# Designing a minibinder against the urease accessory protein UreE

The target was UreE from Cyanophyceae, an accessory protein that helps deliver nickel to urease. The site lay across strands and loops, with a loop bearing exposed backbone and acidic side chains at one end and a largely nonpolar surface beside it.

Target sequence: MVVLTQYVEPGGFDGIPDGVLQLTADERRHVRRTYTTALGEAIKLELARGSVLQPDSFVTTAAQDFWVQIIAQPQPVLKVSSRDPLALLRAAYHLGNRHVALQISTDGLQLEPDPVLKHLLVEHLDMEVTEQIAPFEPDPGAYHSHSH

Starting binder, a helical protein of 72 residues: QSAEKKLQEAIDRSLIEAYLKIIDKYAKKQGVTMNVNLFSDEEIEAFGKKLKAPEKVLKHIKVIKEKRAELQ

Here is the predicted structure of the unmutated complex.
Amino acid sequence: MVVLTQYVEPGGFDGIPDGVLQLTADERRHVRRTYTTALGEAIKLELARGSVLQPDSFVTTAAQDFWVQIIAQPQPVLKVSSRDPLALLRAAYHLGNRHVALQISTDGLQLEPDPVLKHLLVEHLDMEVTEQIAPFEPDPGAYHSHSH
Amino acid sequence: QSAEKKLQEAIDRSLIEAYLKIIDKYAKKQGVTMNVNLFSDEEIEAFGKKLKAPEKVLKHIKVIKEKRAELQ
């Protein structure tokens, strides 16, 4: 079992990684877990608690002799849009007040599926909402204490 | 089920893309231009053999082939 104890931000490793690990947004917040690579190789993450793994970052051993690239695993999401930009901003505000993890972009909002929030968005906020499968990278403010 | 299959296909395609990007980075370091988006399994395999690619690159090519086979 390979033990990965060092985190390297995106762009910080110029070599060829030994493997790739796909993780959902939730999994990227839990940095002390065991995973199996696509080739069946057992790896263990042992990073500092409270760390959040960015997509396209790397984790490596203490000796820096084994490198794994982290990527965002496609996952079920709700995609939220509106033709009214003010309504979309207000929707983001309401979701933020509920402490909902959001990915915010020029194309709209993205969040993890939730039937109650979908109902709110469609029926009360008049949003266009579709269920899709996509990488999910919530805005750093969603992690409360490490928004930067 | 159709929803579960769509999710697994998206996961497999994302993994293939990640490994293709790694191979493209290696190719660029060797002074070779690749269009990784159009590479067939045969072309990737031939690339690895022609350049005498390191074992880790050959392993990445193997992952691509296996995942593409699962998508068919």
């Amino acid at each position: 079992m390979v033990v990965l104890t060092q985190y390297v931000e995106p762009g910080g490793f110029d070599g060829i990684p030994d493997g790739v690990l796909q993780l959902t947004a939730d999994e990227r917040r839990h940095v002390r877990r065991t995973y199996t690579t696509a080739l069946g190789e057992a790896i263990k993450l042992e990073l500092a608690r409270g760390s959040v793994l960015q997509p396209d970052s790397f984790v490596t051993t203490a000796a820096q002799d084994f490198w794994v690239q982290i990527i965002a695993q496609p996952q079920p999401v709700l995609k939220v849009s509106s033709r009214d930009p003010l309504a979309l901003l207000r929707a983001a505000y309401h979701l933020g007040n509920r402490h909902v993890a959001l990915q915010i972009s020029t194309d709209g909002l993205q969040l993890e599926p939730d039937p109650v929030l979908k109902h709110l968005l469609v029926e009360h906020l008049d949003m266009e909402v579709t269920e899709q499968i996509a990488p999910f990278e919530p805005d750093p403010g969603a992690y409360h204490s490490h928004s930067h | 089920q159709s929803a579960e299959k769509k999710l697994q296909e998206a996961i497999d395609r994302s993994l293939i893309e990640a490994y293709l990007k790694i191979i493209d980075k290696y190719a660029k370091k060797q002074g070779v231009t690749m269009n990784v988006n159009l590479f067939s399994d045969e072309e990737i395999e031939a690339f690895g053999k022609k350049l005498k690619a390191p074992e880790k690159v050959l392993k990445h090519i193997k992952v691509i082939k296996e995942k593409r086979a699962e998508l068919q």

The binder's first helix ran from the target's I133 and P74, across Q22 and V20, to the loop spanning F13 to D18. Its third helix met that loop and the target's L39. Every structure and outcome here is a computed prediction, and none has been checked at the bench.

A script chose the replacements, always in the binder, and each candidate was built on the running best and compared with it.

## The first helix and the acidic loop

We began with L15→D/A18→P/K56→L, which, if tested, was expected to come out far behind the running best. The binder's L15 had rested against the target's V20 and Q22, and its A18 against I71. Its K56 had made a salt bridge to the target's D18 and a hydrogen bond to the backbone of I16. Afterwards the binder could not be placed reliably at all. A charge on a nonpolar surface, a proline within a helix and a lost salt bridge were all plausible causes.

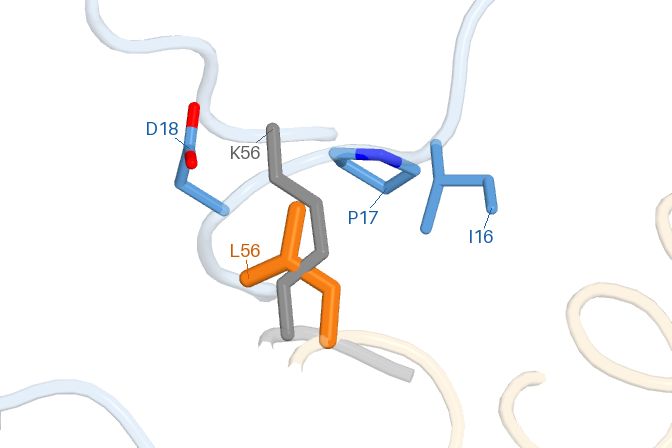
K56→L beside the target's I16, P17 and D18, with the old side chain in gray, the new one in orange and target residues in blue. Only one of the repeated predictions is pictured each time, with dashes for its possible hydrogen bonds; the discussion ignores those that don't recur across predictions.

The predicted effect of K25→R on binding was neutral. Lysine had formed a salt bridge with the target's D14 and a hydrogen bond to the backbone of F13, whereas arginine bonded to the backbone of G15. That particular salt bridge therefore seemed dispensable, though the running best kept its lysine.

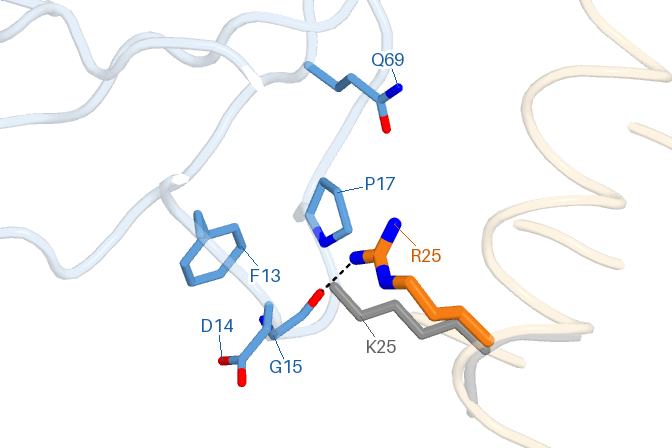
K25→R near the target's F13, D14 and G15.

With I11→W, the binder appeared in the model to bind just as tightly. Tryptophan preserved the backbone hydrogen bond with the target's Q22 and the contact with Q73, and it also reached P74, bonding to its backbone. Elsewhere, the binder's K25 lost its bond to the target's F13. The larger side chain brought no net gain and was not kept.

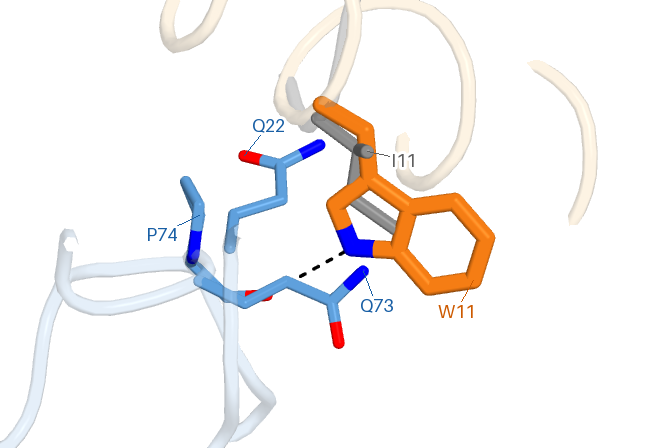
I11→W beside the target's Q22, Q73 and P74.

Put to the test, K29→L was expected to finish level with the running best. Leucine gave up the lysine's salt bridge and hydrogen bond with the target's D14 and settled against I16. The binder's K25 also traded its bridge to D14 for contacts with the target's G15 and I16. Nonpolar contact could apparently stand in for charge pairing here, but the starting design remained the running best.

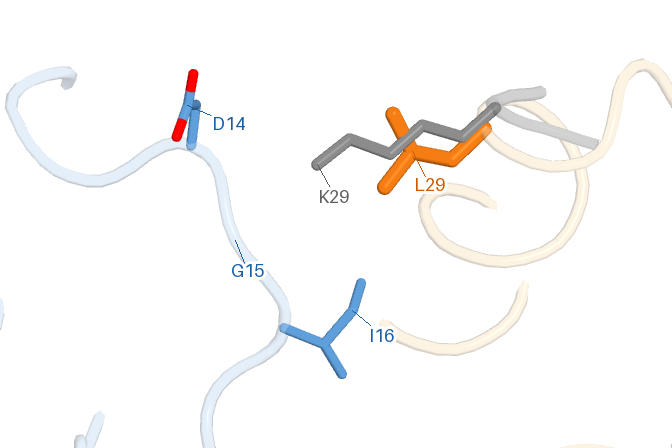
K29→L near the target's D14, G15 and I16.

## The third helix and the target's L39

For H60→M, the computed effect on binding was an improvement. Histidine had lain against the target's D18 and hydrogen-bonded to the backbone of P17. Methionine turned instead to the target's L39, and the binder's Y19 joined it there, giving up its bond to the backbone of V20.

Think about what a flexible, nonpolar side chain offers an exposed leucine. It can bend to fit and shield that surface from water, which may well have been worth more than the lost hydrogen bonds. This candidate became the running best, and M60 was carried forward.

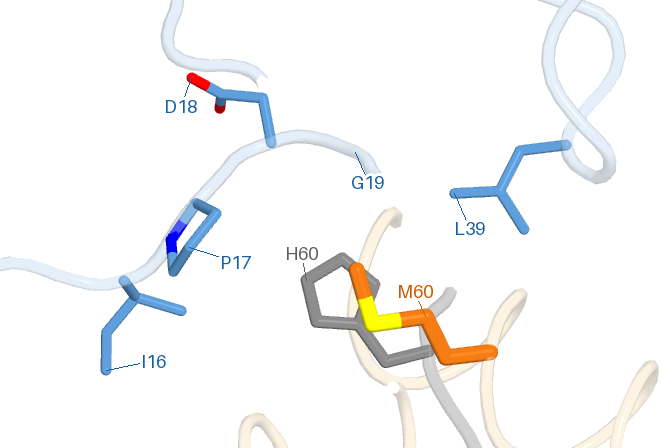
H60→M among the target's P17, D18 and L39.

## Along the binding face

With I11→Q, the binder was predicted to hold the target about as tightly as before. Like tryptophan, glutamine kept the contacts with the target's Q22 and Q73 and added a hydrogen bond to the backbone of P74. The binder's A10 lost its own contact with that proline, so the gain may have been offset. The running best stayed as it was.

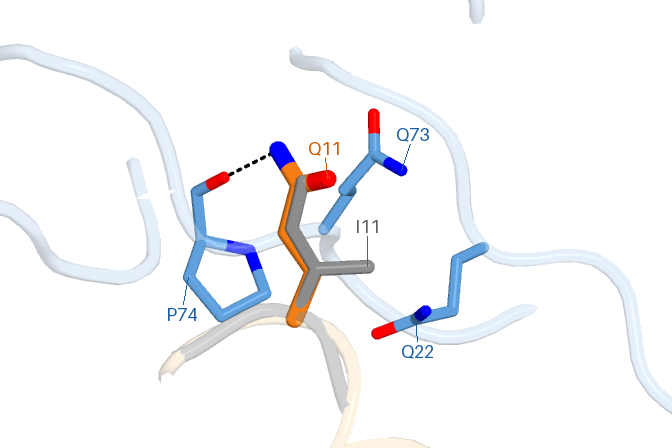
I11→Q beside the target's Q22, Q73 and P74.

In a test, K6→Q/L15→I/V63→L was expected to draw level with the running best. The binder's position 6 only grazed the target's I133 either way. Isoleucine at 15 held on to the target's V20 but let go of Q22. Leucine at 63 reached the target's A38 and L39, while the binder's M60 lost its contact with L39. Gains and losses may have cancelled, and nothing was kept.

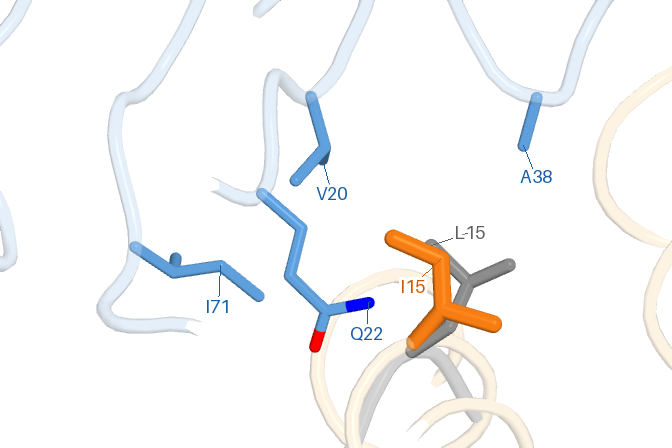
L15→I near the target's V20, Q22, A38 and I71.

The effect of I11→Q/Y26→W/K29→M, judged against the running best, was a predicted improvement. Glutamine again bonded to the backbone of the target's P74. Tryptophan took over the tyrosine's place against the target's I16, and methionine joined it, abandoning the lysine's hydrogen bond to D14.

Remember that I11→Q alone had been neutral. That suggested a benefit from enclosing the target's I16 in nonpolar side chains, but neither of the other replacements was isolated, and leucine at binder position 29 had earlier made no difference. All three were carried forward in the new running best.

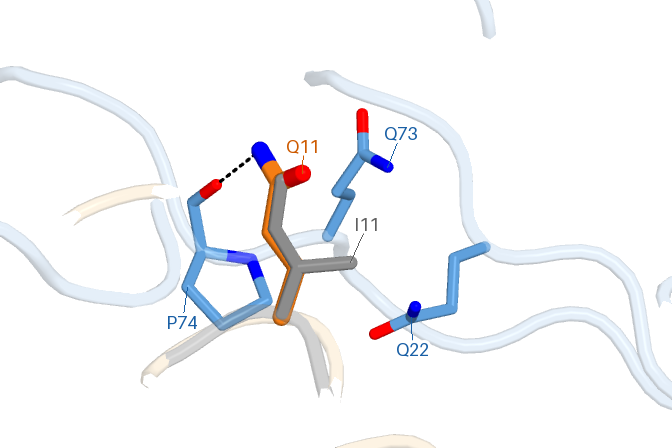
I11→Q beside the target's Q22, Q73 and P74.

With K6→E/F39→L/G48→A, modelled binding appeared just as tight. Glutamate made firmer contact with the target's I133, while the binder's A18 slipped away from the target's I71. Binder positions 39 and 48, in a loop and the second helix, had no lasting contact with the target before or after. The set was not adopted.

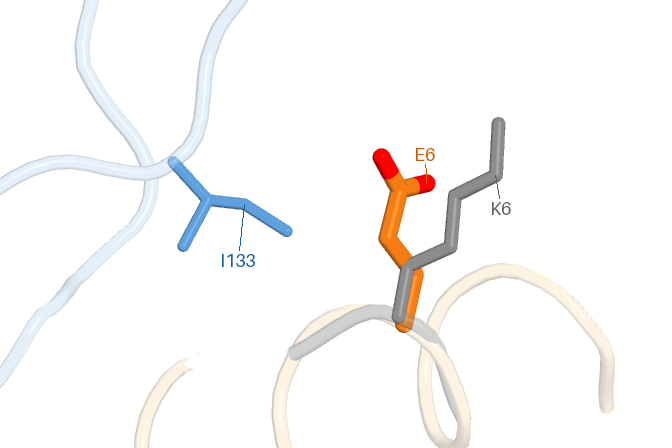
K6→E next to the target's I133.

## The target's V20, Q22 and P74

If tested, L15→F was expected to fall behind the running best. Phenylalanine kept the leucine's contacts with the target's V20 and Q22, extended to A38, and showed a backbone hydrogen bond with Q22. Notice that the candidate touched more of the target and still fared worse. The contacts did not explain this, although a rigid ring may have fitted the space less comfortably than leucine.

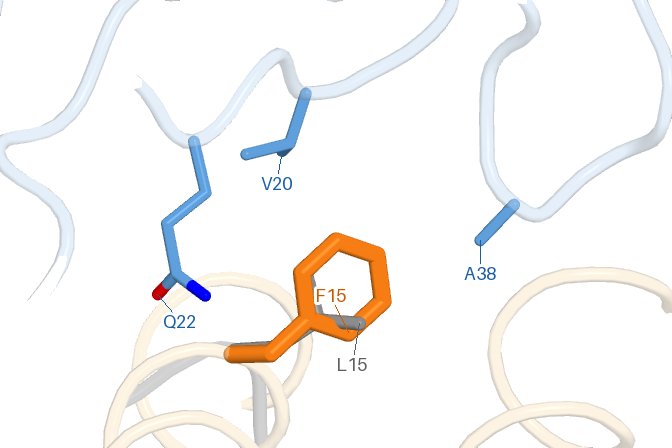
L15→F among the target's V20, Q22 and A38.

The computed effect of Q11→Y on binding was neutral. Tyrosine lay against the target's Q22 and Q73 and left P74, which the binder's A10 picked up again. The backbone hydrogen bond with Q22 had now survived every side chain tried here, which may explain the position's tolerance. Glutamine stayed.

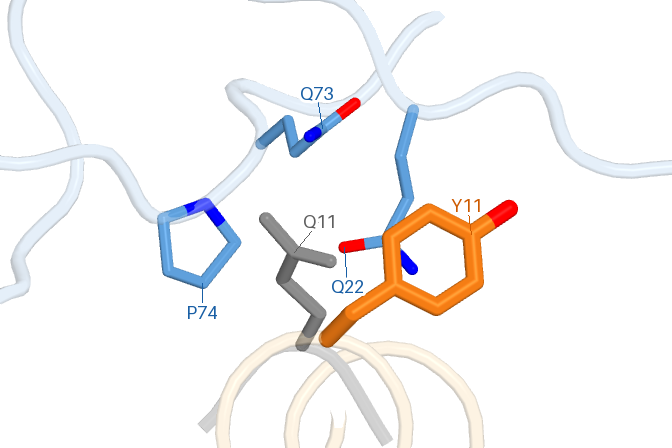
Q11→Y beside the target's Q22, Q73 and P74.

## The second helix

With F47→L, the binder was predicted to bind just as tightly. Neither side chain made sustained contact with the target, and the interface was unchanged. Swapping one nonpolar residue for another away from the site evidently mattered little, and phenylalanine was retained.

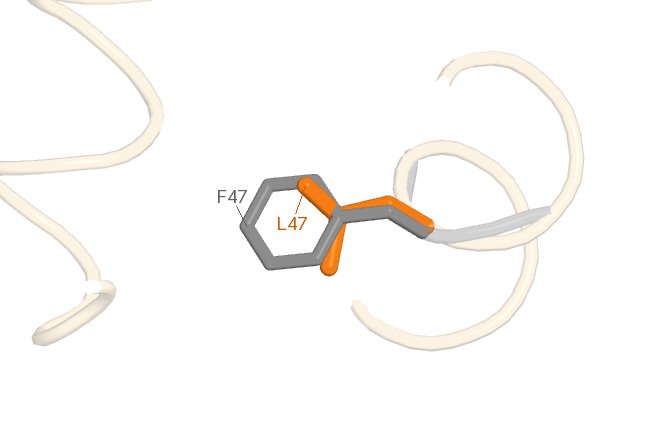
F47→L, with no target residue close enough to be drawn.

## Across the first and third helices

Tested against the running best, L7→H/K25→R/V57→Q was expected to come out behind. Histidine kept the leucine's contact with the target's I133, reached P76 and bonded to the backbone of P74. Arginine retained backbone bonds to the target's D14 and G15 but made no salt bridge, and position 57 only brushed the loop with either side chain.

Elsewhere, the binder's W26 lost the target's I16, its A18 lost I71, and its Q11 no longer rested on P74. Since K25→R had been neutral in the starting design, suspicion fell on the other replacements, perhaps through a shift in how the helix sat.

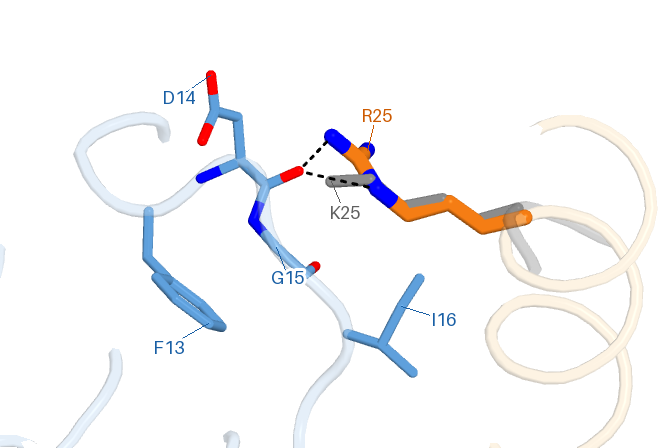
K25→R near the target's D14, G15 and I16.

For Q11→K/A18→S/Y19→F, the predicted effect was neutral. Lysine kept the backbone bond with the target's Q22 but left P74, and serine touched I71 but no longer V20. Phenylalanine covered the target's V20 and L39 as tyrosine had, and added A38. The binder's S14 lost its hydrogen bond to Q22. The ring at position 19 thus seemed to matter more than its hydroxyl, and the running best was unchanged.

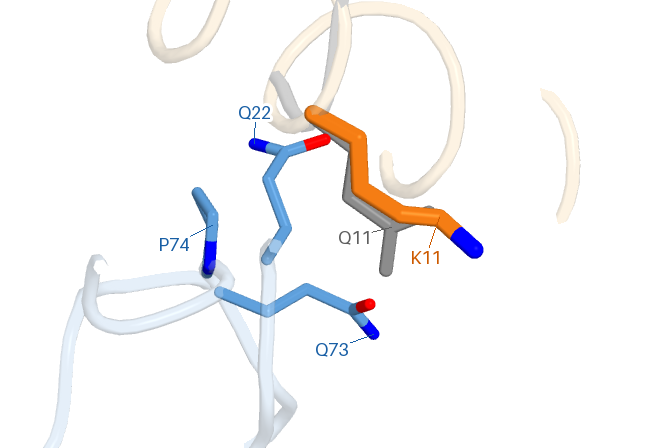
Q11→K beside the target's Q22, Q73 and P74.

## The surface around the target's V20 and L39

With K6→L/L15→I/M60→L, the binder appeared in the prediction to bind far less tightly. Position 6 remained marginal, and isoleucine again lost the target's Q22. Leucine at 60 made no steady contact, and the binder's Y19 also came away from the target's L39, although its V63 moved in. The binder's K25 lost its salt bridge too.

L15→I had been tolerated in an earlier combination, so the loss of methionine was a reasonable suspect. Leucine is just as nonpolar but shorter and branched, and it may have lacked the reach. This candidate could not prove that by itself.

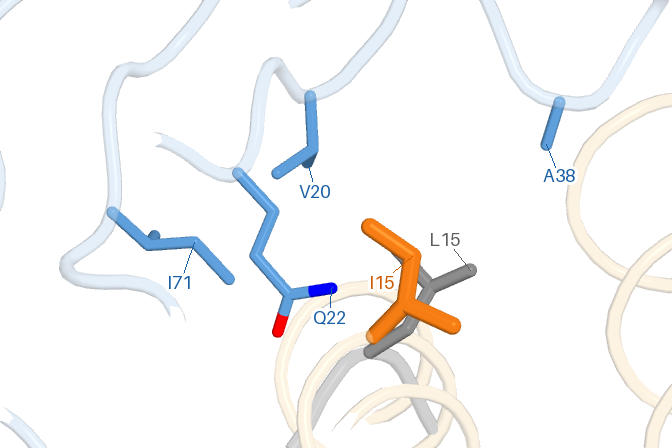
L15→I near the target's V20, Q22, A38 and I71.

If it were tested, Y19→E/K25→W/V57→T was expected to trail the running best by a wide margin. Glutamate scarcely reached the target's V20 and L39, which tyrosine had covered. Tryptophan stayed at the target's D14 but lost the salt bridge and the contacts with G15 and I16. Threonine lost the valine's faint touch on I16, and the binder's K56 let go of that residue as well. A charge facing nonpolar side chains was a likely cost, but the acidic loop was disturbed at the same time.

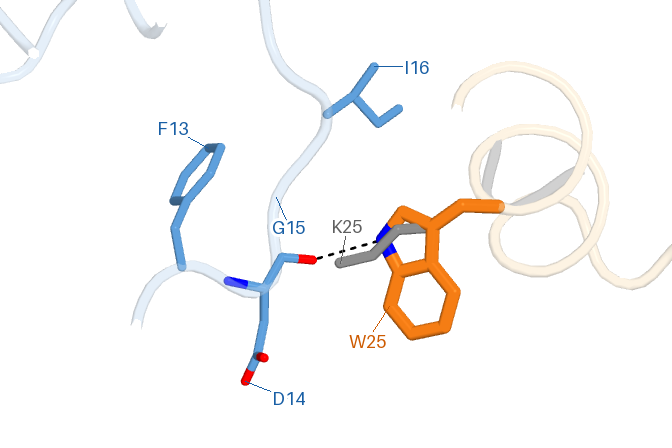
K25→W near the target's D14, G15 and I16.

The computed effect of L15→Y/K25→Q/K59→E was a large reduction in binding. Tyrosine, like phenylalanine before it, spread from the target's V20 and Q22 to A38, and it bonded to the backbone of Q22. Glutamine kept the backbone bonds to the target's D14 and G15 without the salt bridge. Glutamate at 59 largely withdrew from the target's L39, and the binder's Y19 lost that contact too.

The ring at position 15 may again have fitted poorly, and removing positive charge near an acidic loop may have added to the cost.

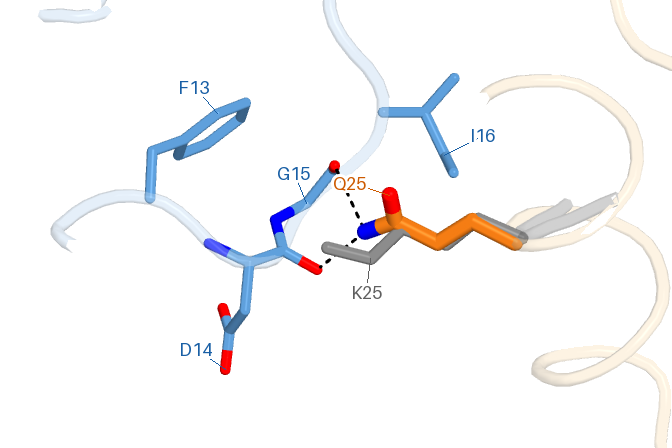
K25→Q near the target's D14, G15 and I16.

With Q11→I/K28→R/M60→H, the binder was predicted to bind less tightly. Isoleucine gave up the target's P74, and position 28 stayed clear of the interface. Histidine returned to the target's P17 and D18, while the binder's Y19 left L39 and bonded again to the backbone of V20. Isoleucine and glutamine had been interchangeable at position 11, so this looked like the benefit of H60→M being undone.

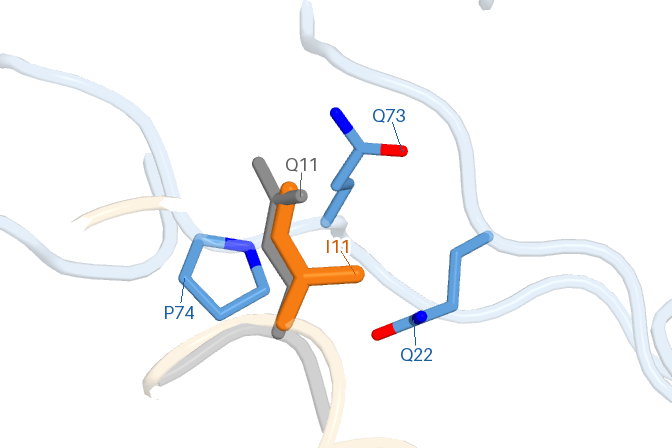
Q11→I beside the target's Q22, Q73 and P74.

In a test, Y19→W was expected to land behind the running best. Tryptophan kept the target's V20 and L39 and added A38, and the binder's K59 gained a bond to the backbone of L39. However, the binder's S14 lost its hydrogen bond to the target's Q22, and its A18 lost V20. The phenylalanine candidate had shed those same contacts without penalty, so they did not explain the result. The larger ring may simply have been harder to accommodate.

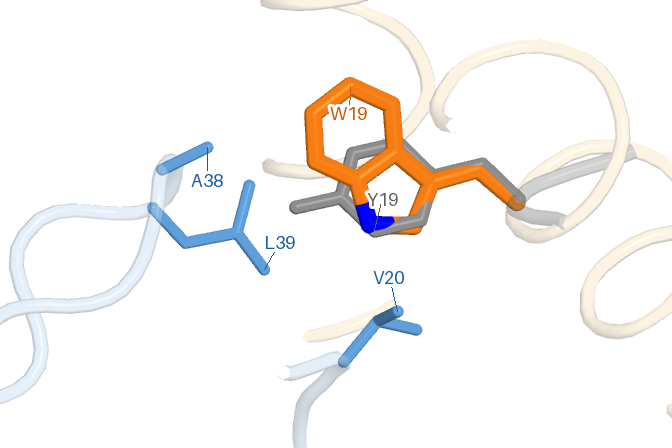
Y19→W among the target's V20, A38 and L39.

## The complete interface

The best design overall combined H60→M with I11→Q/Y26→W/K29→M. It was predicted to bind far better than the starting design, and its interface was modelled with confidence.

Final sequence: QSAEKKLQEAQDRSLIEAYLKIIDKWAKMQGVTMNVNLFSDEEIEAFGKKLKAPEKVLKMIKVIKEKRAELQ

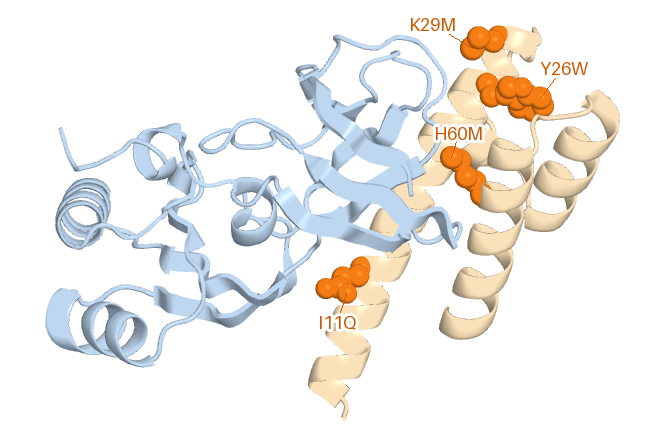
The whole final complex, with the target in pale blue, the binder in pale orange and the side chains that differ from the start as orange spheres.

So what did this target want from a binder? The predictions favored well-fitted nonpolar cover for its V20 and L39. That meant leucine at binder position 15, a tyrosine or phenylalanine ring at 19, and methionine at 60, the one replacement that helped on its own. Alongside them, the binder's small A18 met the target's V20 and I71, and its K59 lay against L39.

At the acidic loop, the favored design covered the target's I16 with W26 and M29 and met P17 with I22, while K25 and K56 paired with the target's D14 and D18. At the other end, the binder's L7 rested on the target's I133 and its S14 bonded to Q22. Position 11 accepted nonpolar, aromatic, polar and basic side chains alike.

The predictions argued against an aromatic ring at binder position 15, tryptophan at 19 and histidine at 60. With less certainty, because these came only in combinations, they also disfavored acidic residues at 15, 19 or 59, proline at 18 and leucine at 60. Extra bulk and extra hydrogen bonds often brought no predicted gain, and the fit of each side chain to its patch of the target appeared to matter more.